Recognition of a MarR family regulator by a minibinder

The binder covers a surface of helices and loops on a DNA-binding MarR family transcriptional regulator from Actinomycetota, where aliphatic and aromatic side chains lie among polar and charged ones. Every structure and binding outcome described here is a computational prediction, not a measurement.

Target sequence: MYDGGMTAKNDRTGGDERGTAFRINRNSVRSLSPTYADAFLGLVRAGEQLERTLDSELRRAHGIGLRGFEVLLHLGVFSPDGRLPLTQLTVQAPLSQSRMSRLVAELERDGLVSRETDERDTRAVKVAITEEGLGLLRAAQDTHYDGLERHLFSRLTRDDIAQLAKVTRKLLRRVDDEGAGSRGA

Starting binder, 70 residues: MSLFERVKEGLRGYYGRYFSAYLMGSLLDEAVEAMIEAGMSKEERAKEYKKVKQDLYDIFQKAIKELDNE

The predicted pose of the binder on its target:
Amino acid sequence: MYDGGMTAKNDRTGGDERGTAFRINRNSVRSLSPTYADAFLGLVRAGEQLERTLDSELRRAHGIGLRGFEVLLHLGVFSPDGRLPLTQLTVQAPLSQSRMSRLVAELERDGLVSRETDERDTRAVKVAITEEGLGLLRAAQDTHYDGLERHLFSRLTRDDIAQLAKVTRKLLRRVDDEGAGSRGA
Amino acid sequence: MSLFERVKEGLRGYYGRYFSAYLMGSLLDEAVEAMIEAGMSKEERAKEYKKVKQDLYDIFQKAIKELDNE
Repeated sequence: MYDGGMTAKNDRTGGDERGTAFRINRNSVRSLSPTYADAFLGLVRAGEQLERTLDSELRRAHGIGLRGFEVLLHLGVFSPDGRLPLTQLTVQAPLSQSRMSRLVAELERDGLVSRETDERDTRAVKVAITEEGLGLLRAAQDTHYDGLERHLFSRLTRDDIAQLAKVTRKLLRRVDDEGAGSRGA
Repeated sequence: MSLFERVKEGLRGYYGRYFSAYLMGSLLDEAVEAMIEAGMSKEERAKEYKKVKQDLYDIFQKAIKELDNE
């Protein structure tokens, strides 16, 4: 069935409907085709729902959120001595510097980390996990990894997980054509 | 491929950089399994674990620094 619309010169069949993500409707407004809309909205919705669910479970069980858990994980598992510069935590997290500082302050208020300064270089702030923080980290790891299994991995086949990792890695890679061109030129 | 290059490639994506503790934990778990399969005592594993963790940390730090400078 044709759209039935009488249009001025619209070259729709000549170049713009090659099985693409977009089409133009009667009001000259672009829209997504169903498969592409599902991919976009599914990705956004699934990511938001997963993060919210994992955060809620951690807060209910342990009194810290997902981002707080990740700070403790970096200090307790990644760091060999339980310490990292605040600047490194900021680089390794999806938070602004100000949001990371606030999170660290909250964790310190709860006794889970402490801030340390070098007497010779007061600009060098390190964050250190405490014994209480290590204890909470151990308990929270179980909650977090069980949550990942229940809410993500158990819903997917091994092939699904492999493809999800593959496509999300493509999406999250830095696409920098001018950077690649200028370095490669 | 060197371990450094494998760690660097693993960190290049968003997840690798933001969740480097997950990757470190996985590598440490694999090292512990290898130590157990080699018949190491609990005391030998504890000593080796600290060394392996420090070595991995140094590799991760170098890789992160290089990625930040790209």

Initially, binder helix 2 lies against target L73, H74, V77, F78 and Q92, while helix 3 covers target F78 through P80. Each mutant is made from and compared with the baseline, the best design so far.

1. Y15W+K53I+F60L is predicted to reduce affinity greatly. No reliable pose emerges. In the baseline, binder Y15 meets target L172, F60 meets target F78, and K53 hydrogen-bonds to the target backbone at G76, V77 and S79. Isoleucine's side chain cannot make those bonds, one plausible cost among three changes.

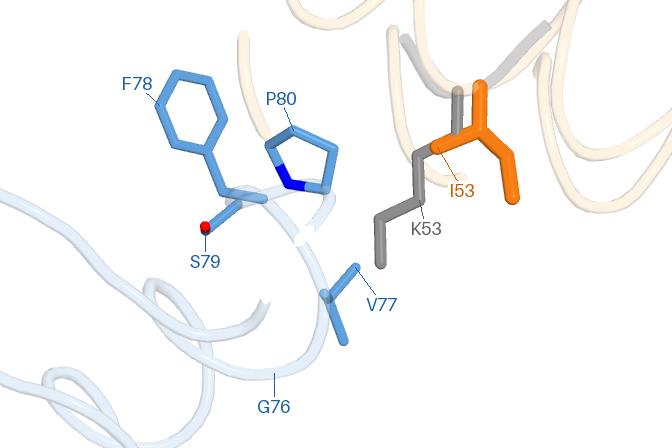
K53I overlaid on the earlier pose near target G76 through P80, with the old side chain gray, the new orange and target residues blue. In every panel, a dashed line is a polar contact in that particular model; the text goes by what most predictions agree on, which may be fewer bonds.

2. Against the baseline, Y14T+F19I+A21Q binds more weakly in the model. Binder T14, in a loop, gains hydrogen bonds to target D176, and Q21 gains one to target H74, while position 19 stays peripheral. Binder Y22, however, loses target Y145, and the polar gains may not repay that packing.

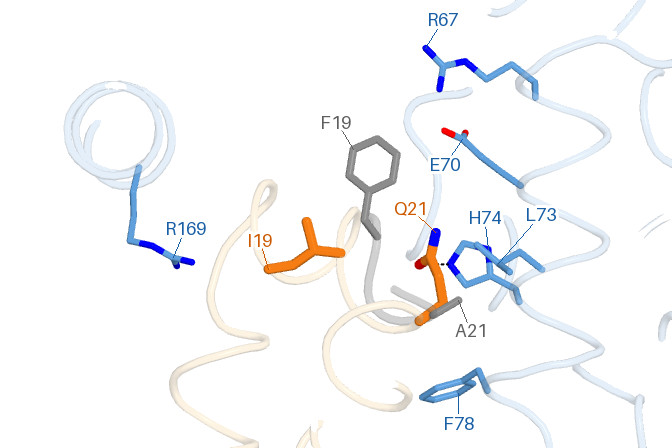
A21Q and F19I with target R67, E70, L73, H74 and R169.

3. For S20Q+Q61M, predicted binding is stronger, and this mutant becomes the baseline. Binder Q20 keeps serine's hydrogen bond to target Q92 and extends its packing from target F78 to H74 and Q92. On helix 3, M61 trades a hydrogen bond to target Q88 for contact with F78. Either glutamine's reach or methionine's nonpolar surface could account for the gain.

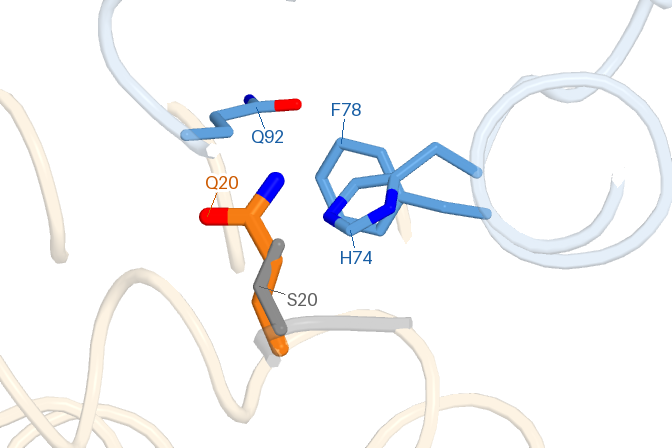
S20Q with target H74, F78 and Q92.

4. Y15F+A21M+M24I carries a large predicted loss of affinity. Binder F15, lacking tyrosine's hydroxyl, no longer holds target L172. M21 reaches target E70 and I24 retains target V77 and F78, but binder K53 loses its bond to the V77 backbone. Reshaping helix 2 may disturb how neighbouring segments sit.

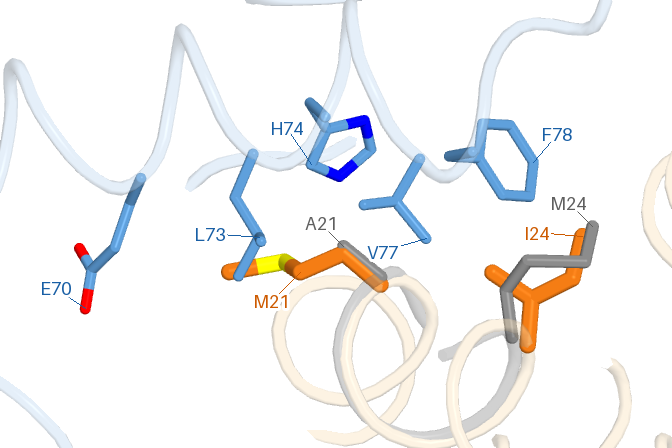
A21M and M24I with target E70, L73, H74, V77 and F78.

5. Compared with the baseline, Y14F+Y57F+F60Y is expected to bind far more weakly. Binder position 14 remains marginal, F57 adds target L84, and Y60 stays on target F78. Elsewhere, binder Y18 gains a backbone hydrogen bond to target H74, but Q20 and K53 lose bonds to target Q92 and V77, respectively. The cost may therefore be indirect.

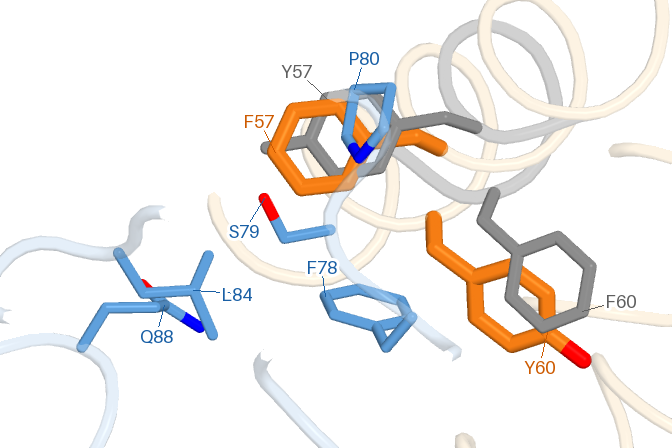
Y57F and F60Y with target F78, S79, P80 and L84.

6. The modelled binding of R12Y+A21Q+Y57G is far below the baseline's. Its placement is uncertain. Binder R12 only grazes target R173 in the baseline, whereas Y57 covers target F78, S79 and P80. Glycine removes that ring, a likely cost, while glutamine may crowd position 21.

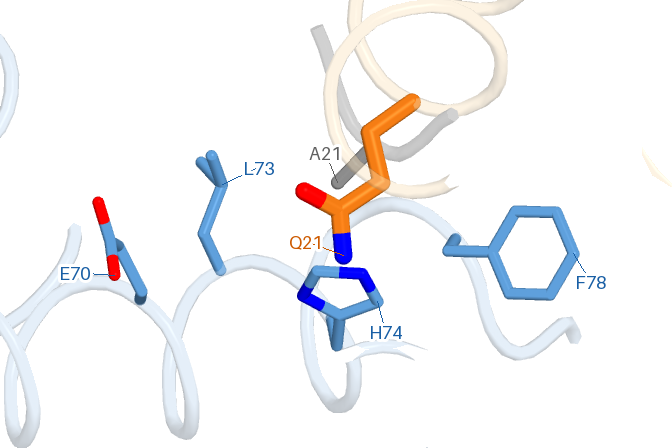
A21Q overlaid on the earlier pose near target E70, L73, H74 and F78.

7. G10W+Q20Y sharply lowers predicted affinity. No dependable complex is found. Tyrosine replaces the flexible binder amide that bonds to target Q92, and tryptophan adds bulk at a helix 1 position with no steady target contact. Either ring could be hard to accommodate.

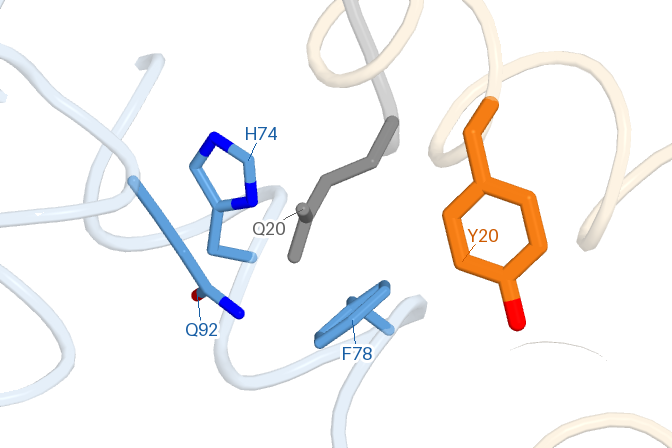
Q20Y with target H74, F78 and Q92.

8. Relative to the baseline, Y15D+Q54R+F60L is computed to bind much less tightly. Binder R54 still meets target P80, and L60 still meets target F78, but D15 scarcely reaches target L172. A short, charged side chain is plausibly a poor substitute for a ring beside leucine.

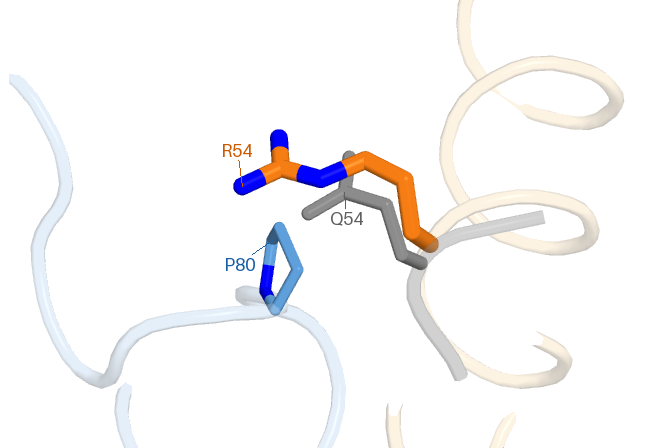
Q54R beside target P80.

9. For E9Q+A21R+Q54M, expected binding is far weaker than the baseline's. The model cannot place this mutant reliably. In the baseline, binder E9 has no steady partner, Q54 meets target P80, and A21 fits against target L73 and H74. Arginine may be too large for alanine's place.

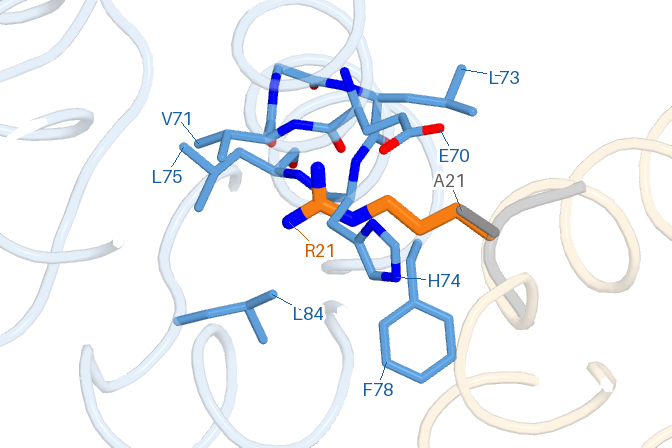
A21R overlaid on the earlier pose near target E70 through L75, F78 and L84.

10. R17I+A21V+F60M is predicted to weaken binding severely. Binder I17 rests on target E70 and H74, where arginine made little contact, V21 exchanges target H74 for V77, and M60 keeps target F78. The binder shifts, and its Y15, Y18 and Y22 lose target L172, A93 and L73, respectively, possibly outweighing the local gains.

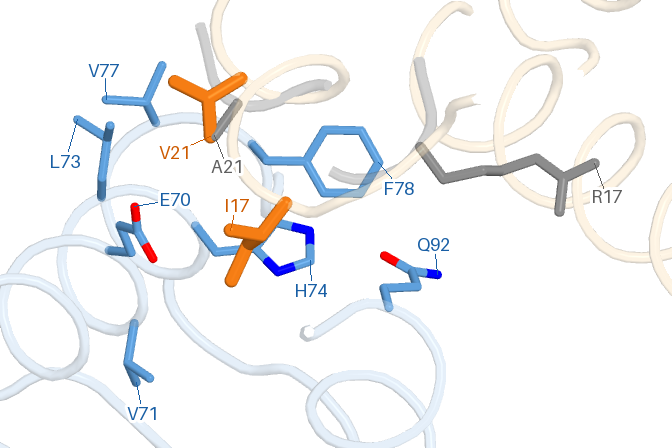
A21V and R17I with target E70, L73, H74 and V77.

11. Against the baseline, G16P+M24Y binds far more weakly in the model. Binder Y24 retains target V77 and F78, and P16 brushes target V91 and Q92. Although binder R12 gains a backbone bond to target R169, contacts with target L172, A93 and Y145 disappear. Proline may restrict the loop leading into helix 2.

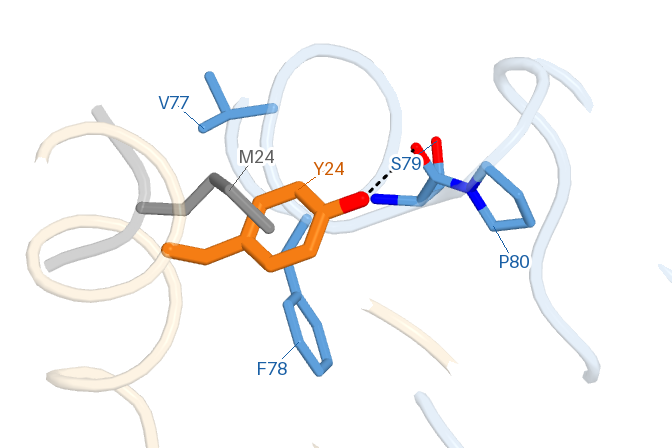
M24Y with target V77, F78, S79 and P80.

12. The computed binding of G10A+Q20S+S26D is weaker than the baseline's. Binder A10 only skims target R169, and D26 has no steady partner. S20 hydrogen-bonds to target H74 and Q92 but no longer packs against them, and binder Y15 loses target L172. Hydrogen bonds alone may not replace glutamine's fuller fit.

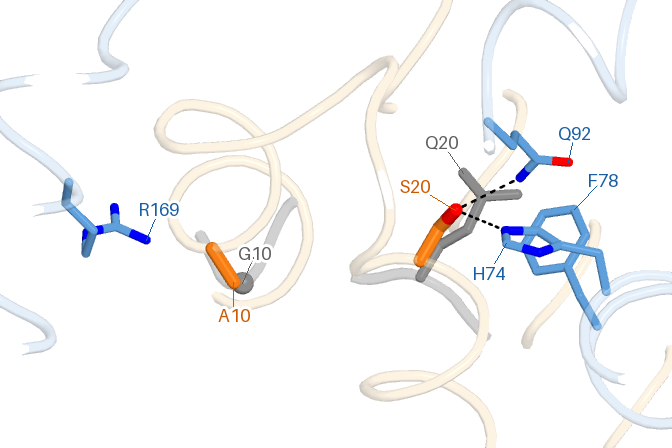
Q20S and G10A with target H74, F78, Q92 and R169.

13. Y14Q+Y22N+Y57D greatly reduces predicted affinity. No trustworthy pose results. Binder Y14 is marginal in the baseline, but Y22 lies against target L73, H144 and Y145, bonding to H144, and Y57 covers target F78 through P80. Small polar replacements probably cannot fill either space.

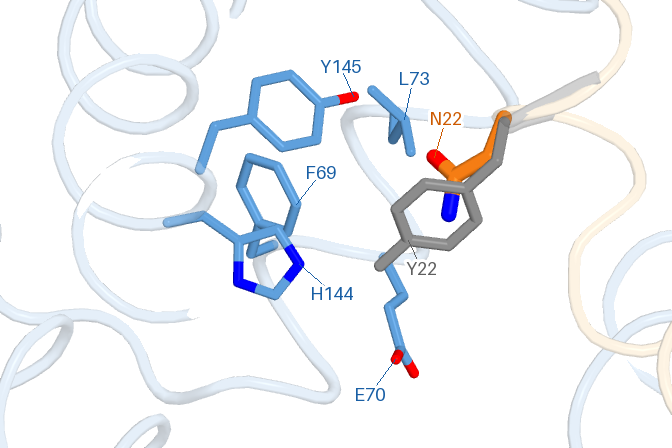
Y22N overlaid on the earlier pose near target L73, H144 and Y145.

14. Compared with the baseline, Q20E+M24A+F60L is expected to bind much more weakly. Binder E20 keeps target F78 but loses H74 and Q92, consistent with a carboxylate's inability to donate hydrogen bonds. A24 hardly reaches target V77 and F78, although L60 retains F78. Binder K53 also loses its bond to target V77.

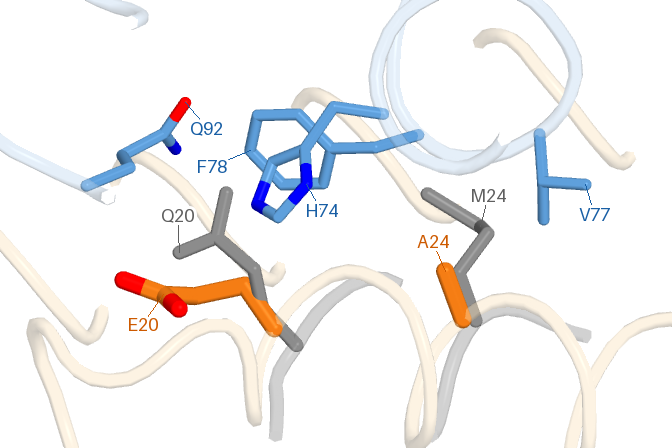
Q20E and M24A with target H74, V77, F78 and Q92.

15. For G10A+Q20I+M24F, modelled binding falls far short of the baseline's. Binder A10 makes no steady contact, and I20 and F24 preserve their predecessors' packing partners. Isoleucine forfeits the hydrogen bond to target Q92, though the contacts alone do not clearly explain so large a loss.

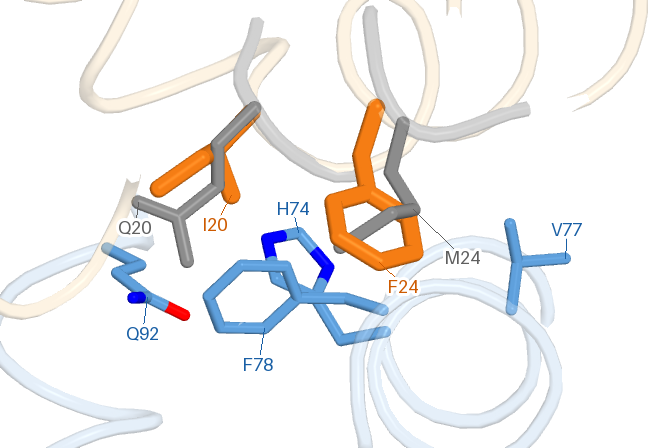
Q20I and M24F with target H74, V77, F78 and Q92.

16. R17S+Q54I+Y57L brings a steep drop in predicted affinity. The binder's position is unresolved. Its R17 contributes little contact in the baseline, but Q54 and Y57 both meet target P80. Aromatic rings pack well against proline, and leucine may lack the breadth needed here.

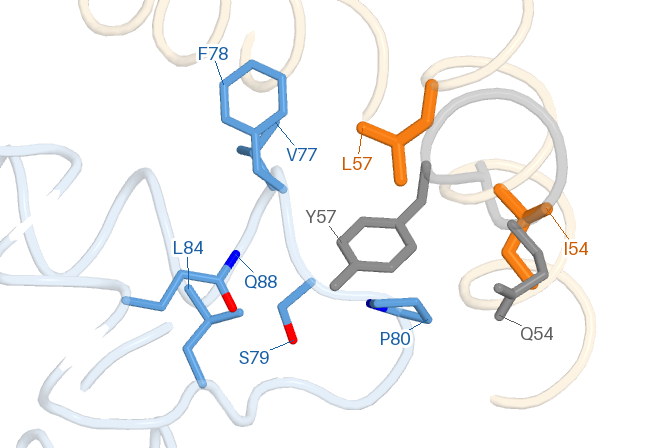
Y57L and Q54I with target F78, S79, P80, L84 and Q88.

17. Relative to the baseline, G13V+R17M+A21S is predicted to bind more tightly, and it is carried forward. Binder V13 gains target R169 and R173. M17 packs against target E70, V71, H74, Q92 and A93, with backbone hydrogen bonds to H74 and Q92, which arginine only brushed. Binder S21 stays small, keeps target L73 and bonds to H74. The pose shifts: binder Y15, Y18 and Q20 give up some packing, while E9 forms a salt bridge with target R173 and R12 engages R173 and R174. Recruiting helix 1 may help, but no single mutation can be credited.

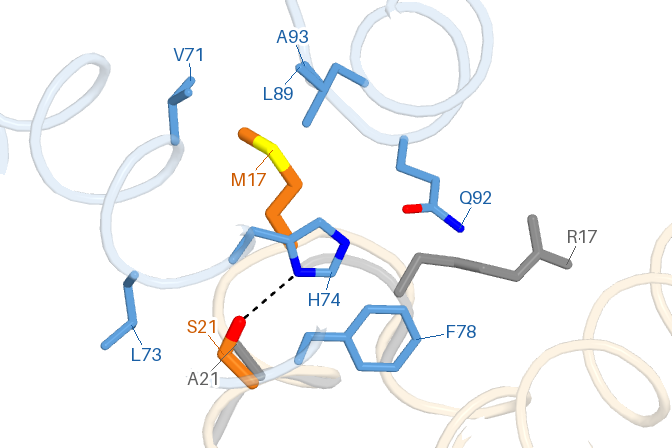
R17M and A21S with target V71, L73, H74, Q92 and A93, the old binder overlaid on the new pose.

The best design overall is G13V+R17M+S20Q+A21S+Q61M, predicted to bind far better than the start.

Final binder: MSLFERVKEGLRVYYGMYFQSYLMGSLLDEAVEAMIEAGMSKEERAKEYKKVKQDLYDIFMKAIKELDNE

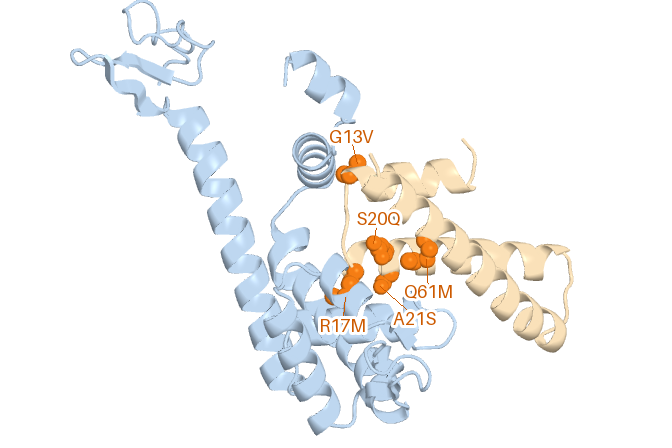
The final complex, with the target pale blue, the binder pale orange and mutated side chains as orange spheres.

The predictions favor a binder that surrounds target F78 with Q20, M24, Y57, F60 and M61, while K53 bonds to the nearby target backbone. Binder position 20 appears to need a neutral amide that both packs and hydrogen-bonds, and position 21 a small side chain. Flexible, nonpolar M17 suits the surface between target E70 and A93, and in the final pose binder Y18 supplies the ring against target L73 and H144. On helix 1, V13 provides packing, while E9 and R12 pair with the charges of target R173 and D176.

The predictions disfavor bulk at binder position 21, replacement of Q20, and changes to M24, Y57 or F60, even conservative ones. Because every mutant combines several changes, these preferences remain inferences.